Q: The target is a DUF2442 domain-containing protein: MRTAVVYRTEAQKLKDEFEKANYNDAKDPQFEMCVFSDGKVAQRWLVGSGSCVWWDDIEDLYTVHIYAHPDYGTRVEWSDGKVEQL

The starting antibody Fv is: VH: QVQLVESGGGVVRPGRSLRLSCAASGFTLTYGKMNWVRQAPGKGLEWVAYIYLQSGKKYYRDSVKGRFTISRDDSKNTLYLQMNSLRTEDTAVYYCARTKTIESGHSGYKIGMDVWGLGTTVTVSS VL: DIVMTQSPLSLSVTPGEPASISCRSSQSLLEATGNSWLDWYLQKPGHSPQLLIYLASNRASGVPDRFSGSGSGTEYTLKISRVEAEDVGVYYCMQDIQRPLTFGQGTKLEIK

This is the structural model for those sequences.
């Protein structure tokens, strides 16, 4: 089981005044995630009401929230110390 | 336009091998889920395998596990299905297909297989 | 494996009339967050399959309003409000809640 904290360091810069409220600035994380041994993911959002989402695989989460948004400056900080800058 | 084109089908005897290719154009095979689905003559659709493109995780139906290998070549934007120890029941048209996922708020949904290739025919007969 | 059973297996419809195809799964396709992982595909004669409906009730891009999906749990229905000549082909339901992914046996729709 691995955990991570995810930041979107550039996302607010790309959003109009109505959408900015859905994004934390560079210093605050957007969501946390726990990746289980079978590859399933529990995601907890840290913006807005703090919704929780389940995923069948981490690549589904990355596809939707990371790879679709290459300009957000996404940084993933893993519990083992690995850092991804996406 | 987004397109998938399969090739590499043919007529072979049981026990032989074939490698199918699925060339993508209009999008890149960098991440997401890609499937192989087959259809025997006059029969319905049967899922064979899929791969998560980024991680390389692969999943197969039991009847092909150990005989078939799904893979891809990043540099060629091409998905492969290596089919070893072919049997007569493997006779089918083979399709590659993309699973699409969309963002919905904080969540994501699988839309299903939104892009299908044209198919390539594999005939295994003695 | 989840067995997907379609009924009827063949359907002959007068143009302009409604059609209804059912799909039953051997296990629930409803996951805890309320989604039903059931898709519908159409394979027109001589063509590759095309996606019609995802998550039981959502029309895929470009699919006409006359197609609708409904159902939950183990029972699902595809309806065509007014059948047109271009709707001819074989309809498949598919589940994607667990591996292996499984399709129904297909329902052939023909025009009278």

A: All structures and binding outcomes here are computed predictions, and none comes from an experiment.

Q: Numbering each chain sequentially, with H: and L: marking the antibody's heavy and light chains, what do H:Y31H and H:G32R in CDR-H1 do?

A: Predicted binding is reduced. In the start, H:Tyr31 rests against target Thr63 and Tyr67, and the H:Gly32 backbone hydrogen-bonds to target Glu59. The variant cannot be placed reliably, so the start remains the template, the best design so far.

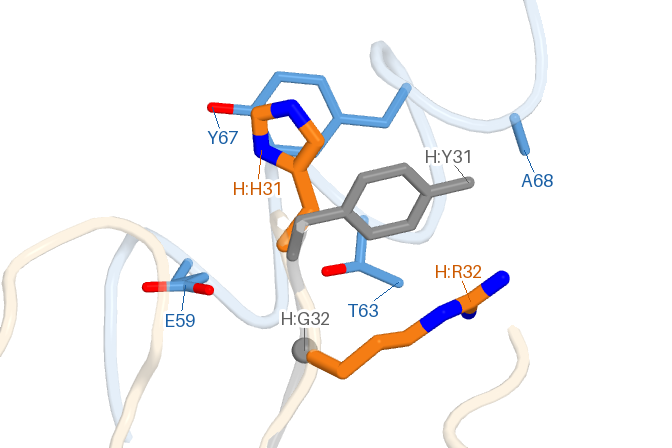
H:Y31H and H:G32R near target Glu59, Thr63 and Tyr67, with old side chains gray, new ones orange and target residues blue. These views use one predicted model apiece and draw its polar contacts as dashes; the text follows the consensus of the predictions, so the two can differ.

Q: What about H:Q54G in CDR-H2 with L:E31D in CDR-L1?

A: This variant is favored by the calculation and becomes the template. H:Gln54 contacts target Glu59, whereas glycine only grazes target Tyr67. Other contacts shift: H:Tyr31 trades target Thr63 for Ala68, H:Lys57 meets target Glu59, and L:Ala32 meets target Trp54. This resettling may outweigh placing L:Asp31 near the like charge of target Asp56.

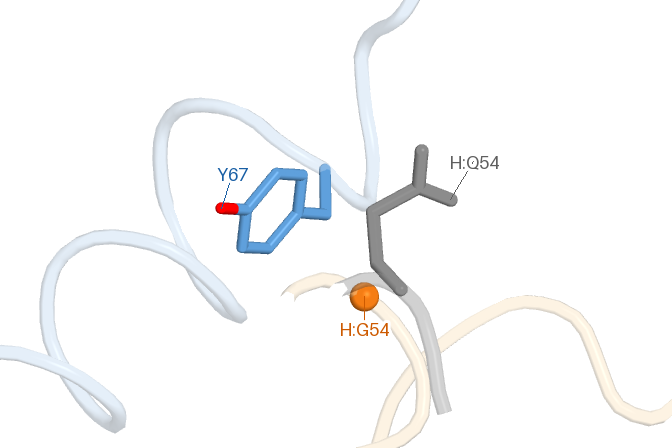
H:Q54G beside target Tyr67.

Q: And H:E103Q in CDR-H3 with L:T33K in CDR-L1?

A: The variant is expected to be a much weaker binder. H:Glu103 lies against target Val64 and hydrogen-bonds to target His65 and His69, while L:Thr33 skims target Trp54. With no dependable structure for the variant, neither substitution can be singled out.

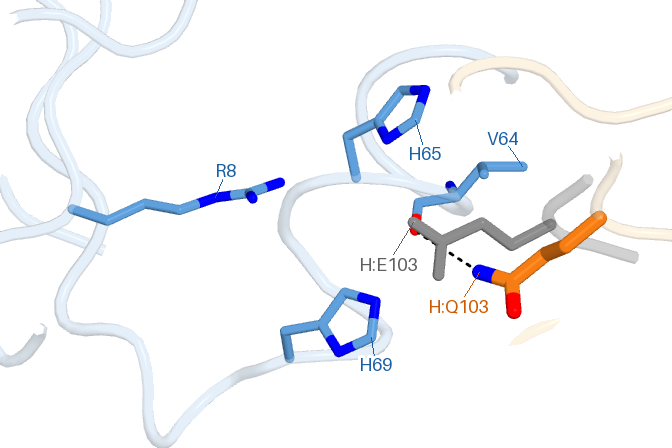
H:E103Q with target Val64, His65 and His69.

Q: How do H:E103K and H:H106P, both in CDR-H3, fare?

A: They are strongly disfavored by the calculation. In the template, H:His106 hydrogen-bonds to target Ser51 and makes backbone bonds with target Trp45 and His65. The new arrangement is uncertain, but reversing the charge of H:Glu103 may suit its histidine partners poorly.

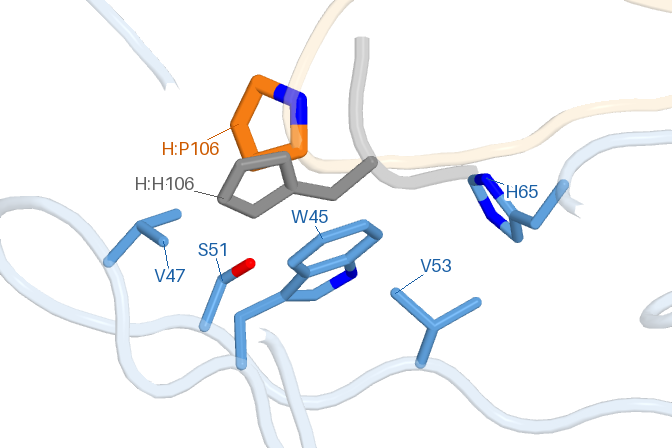
H:H106P with target Trp45, Ser51 and His65.

Q: What follows from H:Y52K in CDR-H2 and L:A32M in CDR-L1?

A: Predicted binding is greatly reduced. H:Tyr52 lies across target Asp57, Glu59 and Asp60, hydrogen-bonding to the last, and L:Ala32 touches target Trp54. No trustworthy placement emerges, although lysine might seem suited to this acidic patch.

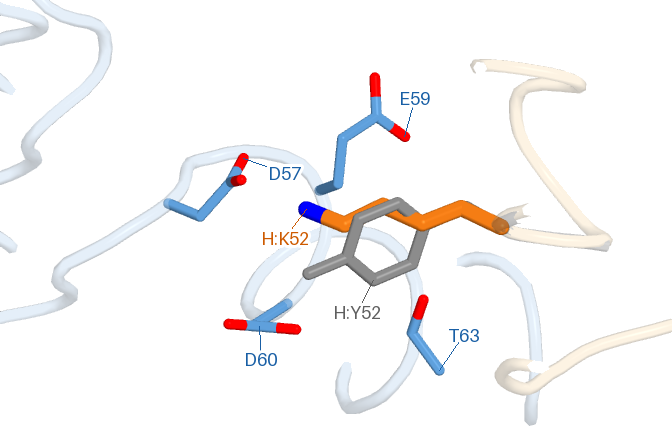
H:Y52K with target Asp57, Glu59 and Asp60.

Q: What about H:T101Y in CDR-H3 with L:T33N?

A: This is expected to be a much stronger binder and becomes the template. H:Thr101 contacts only target Thr63, but tyrosine spans target Asp60, Thr63 and Val64 and hydrogen-bonds to Asp60. L:Asn33 turns a glancing contact with target Trp54 into packing and a bond to its backbone. H:Glu103 also gains a salt bridge to target Arg8. Both substitutions plausibly help by bringing polar groups within reach of partners.

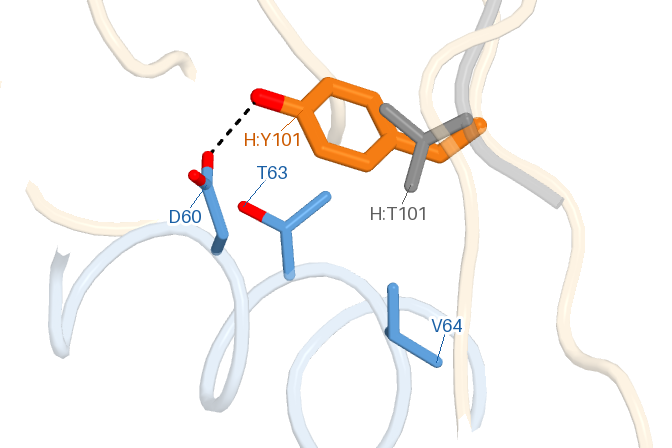
H:T101Y with target Asp60, Thr63 and Val64.

Q: And H:G108W in CDR-H3 with L:N33L?

A: The pair underperforms in silico. Tryptophan adds packing against target Trp55, Asp60 and Val64, and leucine against target Val53. However, the L:Asn33 hydrogen bond disappears, as do the H:Lys57 salt bridge to target Glu59 and the H:His106 bond to target His65. Added bulk apparently does not repay those losses.

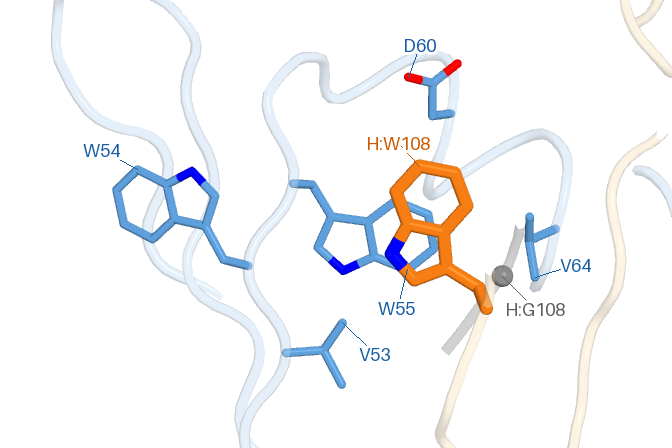
H:G108W with target Trp55, Asp60 and Val64.

Q: What do H:E103V and H:S107L in CDR-H3 do?

A: Predicted binding is essentially unchanged, and the template stays. Valine loses the links to target Arg8 and His65 but sits against target Ala68 and His69, with a backbone bond to the latter. Leucine firms up serine's faint contact with target Val53, perhaps compensating.

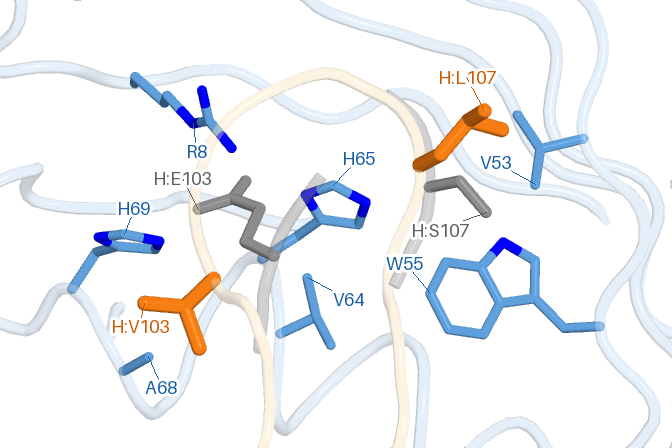
H:E103V and H:S107L with target Val53, Ala68 and His69.

Q: How about H:G105N and H:G108I in the same loop?

A: The variant is inferior by the score. Both glycines brush the target, while neither replacement holds a steady contact. H:Tyr109 gains target Trp55 and Asp60, but H:Glu103 loses interactions with target Arg8, Val64 and His65, suggesting that larger side chains rearrange the loop.

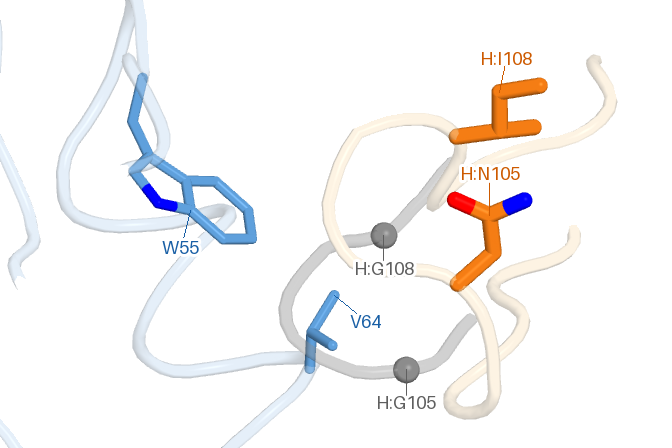
H:G105N and H:G108I with target Trp55 and Val64.

Q: And H:Y52Q with H:E103L?

A: This variant underperforms badly in silico. Glutamine hydrogen-bonds to target Thr63 instead of Asp60. Leucine touches target Val64 and Ala68 but lacks glutamate's bonds to target Arg8, His65 and His69. Disturbing two polar anchors together probably explains the drop.

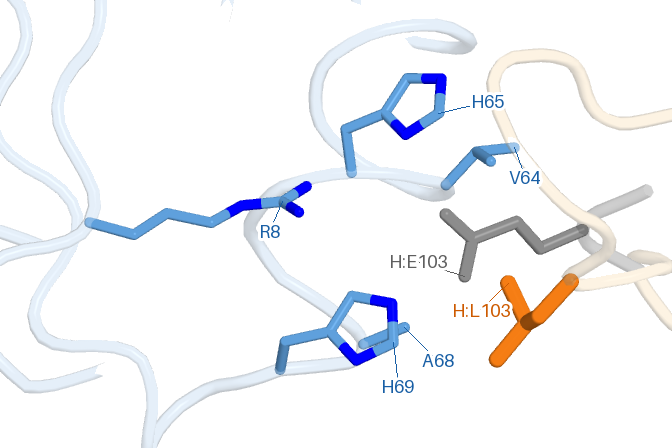
H:E103L with target Arg8, Val64 and Ala68.

Q: What happens with L:D31S and L:W37K in CDR-L1?

A: Predicted binding is improved, making this the template. Serine removes a negative charge beside target Asp56, and lysine forms a salt bridge to that aspartate, where tryptophan has no lasting contact. L:Ala32 adds a backbone bond to it, though H:Glu103 loses its bridge to target Arg8. Better charge matching is the likely reason.

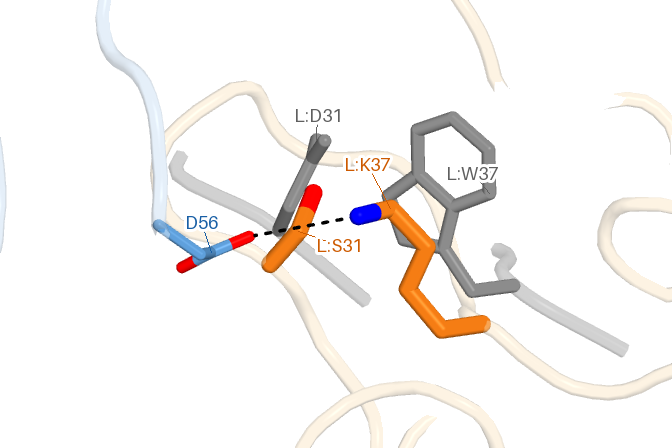
L:D31S and L:W37K beside target Asp56.

Q: What about H:G54F with L:S31R?

A: The pair is far inferior by the score. Phenylalanine gains packing against target Tyr67 and a backbone bond to target Glu59, and arginine bridges to target Asp56. Yet H:Tyr31, H:Ser55 and H:Lys57 lose packing against target Ala68, Tyr67 and Glu59, respectively. Contacts partly revert to the starting pattern, suggesting that glycine permits a better fit.

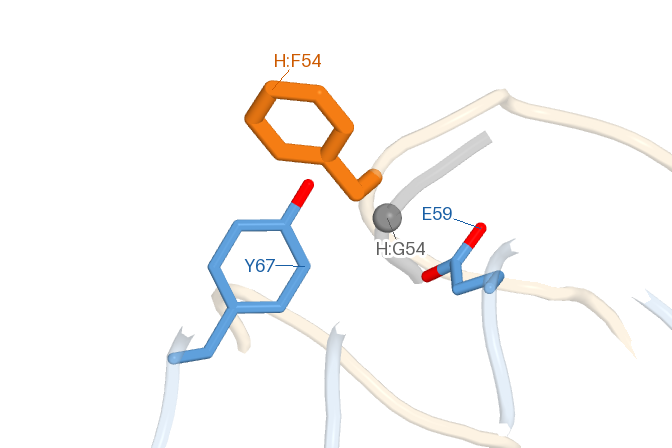
H:G54F with target Glu59 and Tyr67.

Q: And H:S107Q with L:S31K?

A: The variant is expected to be a weaker binder. Where the serines make only faint contacts, glutamine meets target Val53 and lysine pairs with target Asp56. However, L:Ala32 loses its hold on target Trp54 and Asp56, which may cost more than the salt bridge provides.

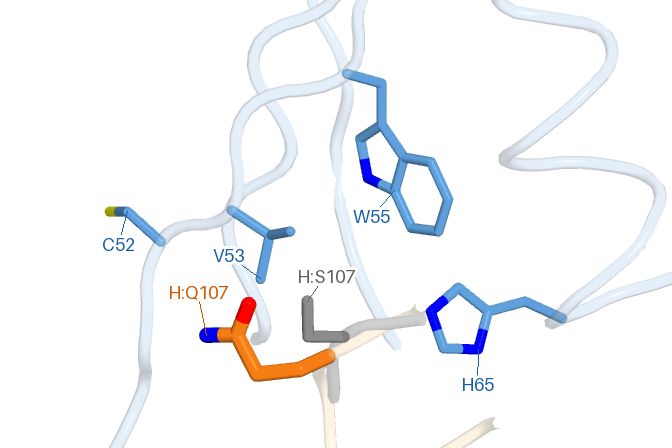
H:S107Q with target Val53, Trp55 and His65.

Q: How does H:H106P fare with L:A32G?

A: It is about level by the score, so the template stays. Proline keeps the backbone bonds with target Trp45 and His65, and packs against target Ser51 instead of bonding to it. Glycine loosens contact with target Trp54 and Asp56, while L:Ser31 gains a hydrogen bond to that aspartate. Tolerance of proline here points to H:E103K as the likelier problem in the earlier pairing.

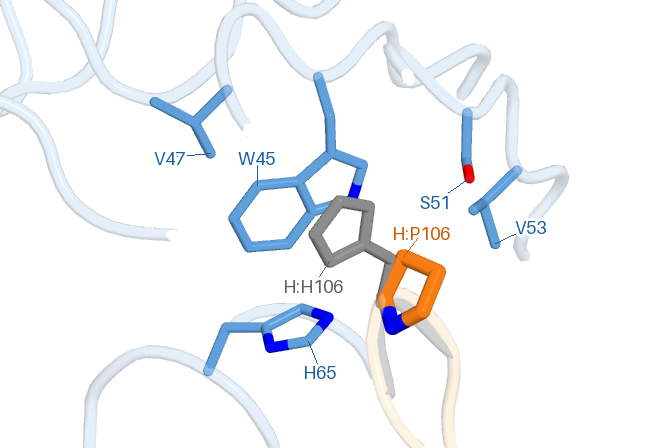
H:H106P with target Trp45, Ser51 and His65.

Q: What do H:Y101L and H:E103Y do?

A: They are disfavored by the calculation. Leucine retains only target Thr63, and the new tyrosine touches target Val64 and His65 without glutamate's hydrogen bonds. H:His106 and L:Ala32 each lose a backbone bond too, so a thinner polar network may be responsible.

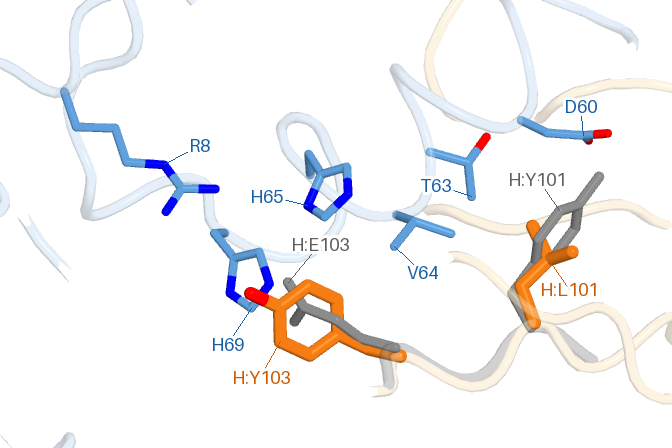
H:Y101L and H:E103Y with target Asp60, Thr63 and His65.

Q: How about H:G32Y with L:S31Y?

A: Predicted binding is sharply reduced. In the template, H:Gly32 just reaches target Thr63, and L:Ser31 grazes target Asp56. Two large rings may crowd these sites, but the variant's structure is too uncertain to supply an explanation.

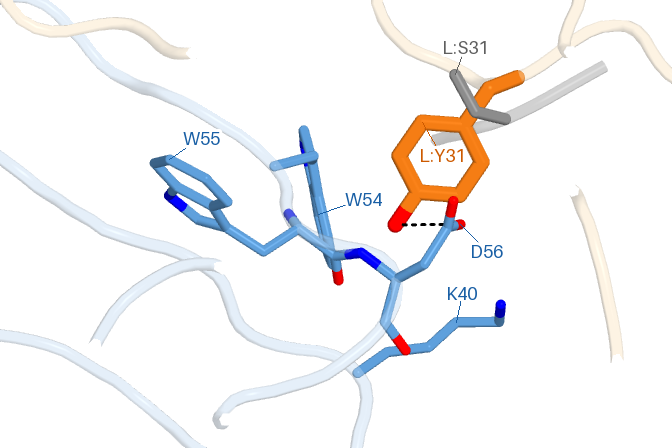
L:S31Y with target Lys40, Trp54 and Asp56.

Q: And H:Y101L with L:I97Y in CDR-L3?

A: Predicted binding is about unchanged, and neither substitution is kept. Leucine lacks tyrosine's hydrogen bond but here preserves packing against target Asp60, Thr63 and Val64, which may matter more. L:Tyr97, like isoleucine, hardly reaches the target. New bonds from H:Tyr52 to target Asp57 and L:Ser31 to target Asp56 may offset a lost L:Ala32 backbone bond.

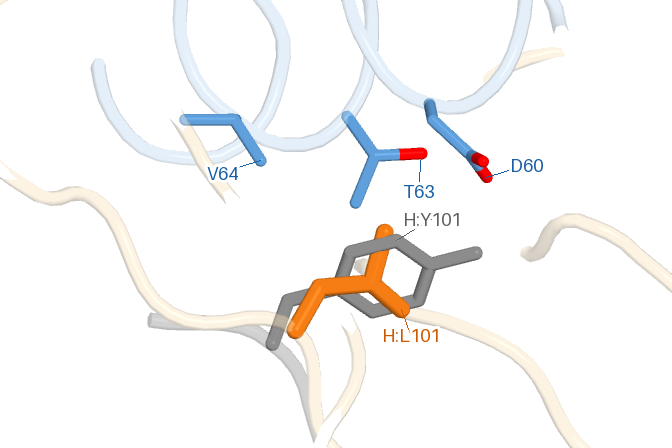
H:Y101L with target Asp60, Thr63 and Val64.

Q: Which design ranks highest overall?

A: The last template, which differs from the start by H:Q54G, H:T101Y, L:E31S, L:T33N and L:W37K. It is expected to be a far stronger binder than the start, and its interface is predicted with confidence. Its sequence is: VH: QVQLVESGGGVVRPGRSLRLSCAASGFTLTYGKMNWVRQAPGKGLEWVAYIYLGSGKKYYRDSVKGRFTISRDDSKNTLYLQMNSLRTEDTAVYYCARTKYIESGHSGYKIGMDVWGLGTTVTVSS VL: DIVMTQSPLSLSVTPGEPASISCRSSQSLLSANGNSKLDWYLQKPGHSPQLLIYLASNRASGVPDRFSGSGSGTEYTLKISRVEAEDVGVYYCMQDIQRPLTFGQGTKLEIK

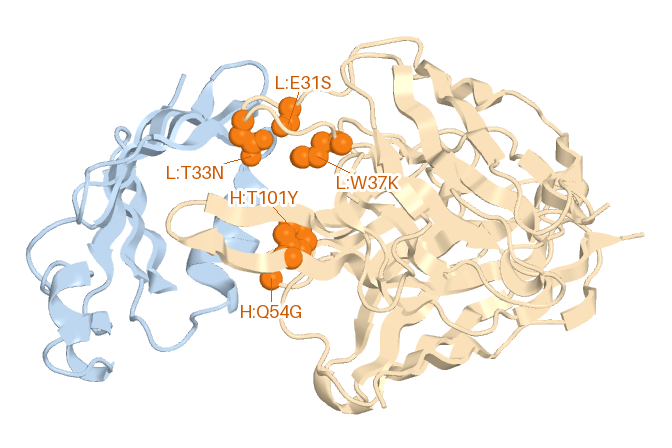
The final complex, with the target pale blue, the binder pale orange and side chains that differ from the start as orange spheres.

Q: What does this target want from a binder?

A: The predictions favor positive charges and hydrogen-bond donors along its acidic stretch. L:Lys37, L:Arg99, H:Lys57 and H:Lys110 pair with target Asp56, Asp57, Glu59 and Asp60, respectively, while H:Tyr52 and H:Tyr101 hydrogen-bond to Asp60. Position H:101 seems to need enough bulk to cover target Asp60, Thr63 and Val64. Farther along, H:Tyr31 rests on target Tyr67 and Ala68, and H:Glu103 bonds to target His65 and His69, although valine is tolerated there in one pairing. H:His106 and L:Ala32 supply backbone bonds, and proline and glycine can jointly stand in for them.

The calculations also favor keeping H:Gly32, H:Gly54, H:Gly108 and L:Ser31 small. They argue against replacing H:Tyr52, making H:103 positive, or adding a contact that displaces existing ones. Because every variant changes two residues, these preferences remain inferences.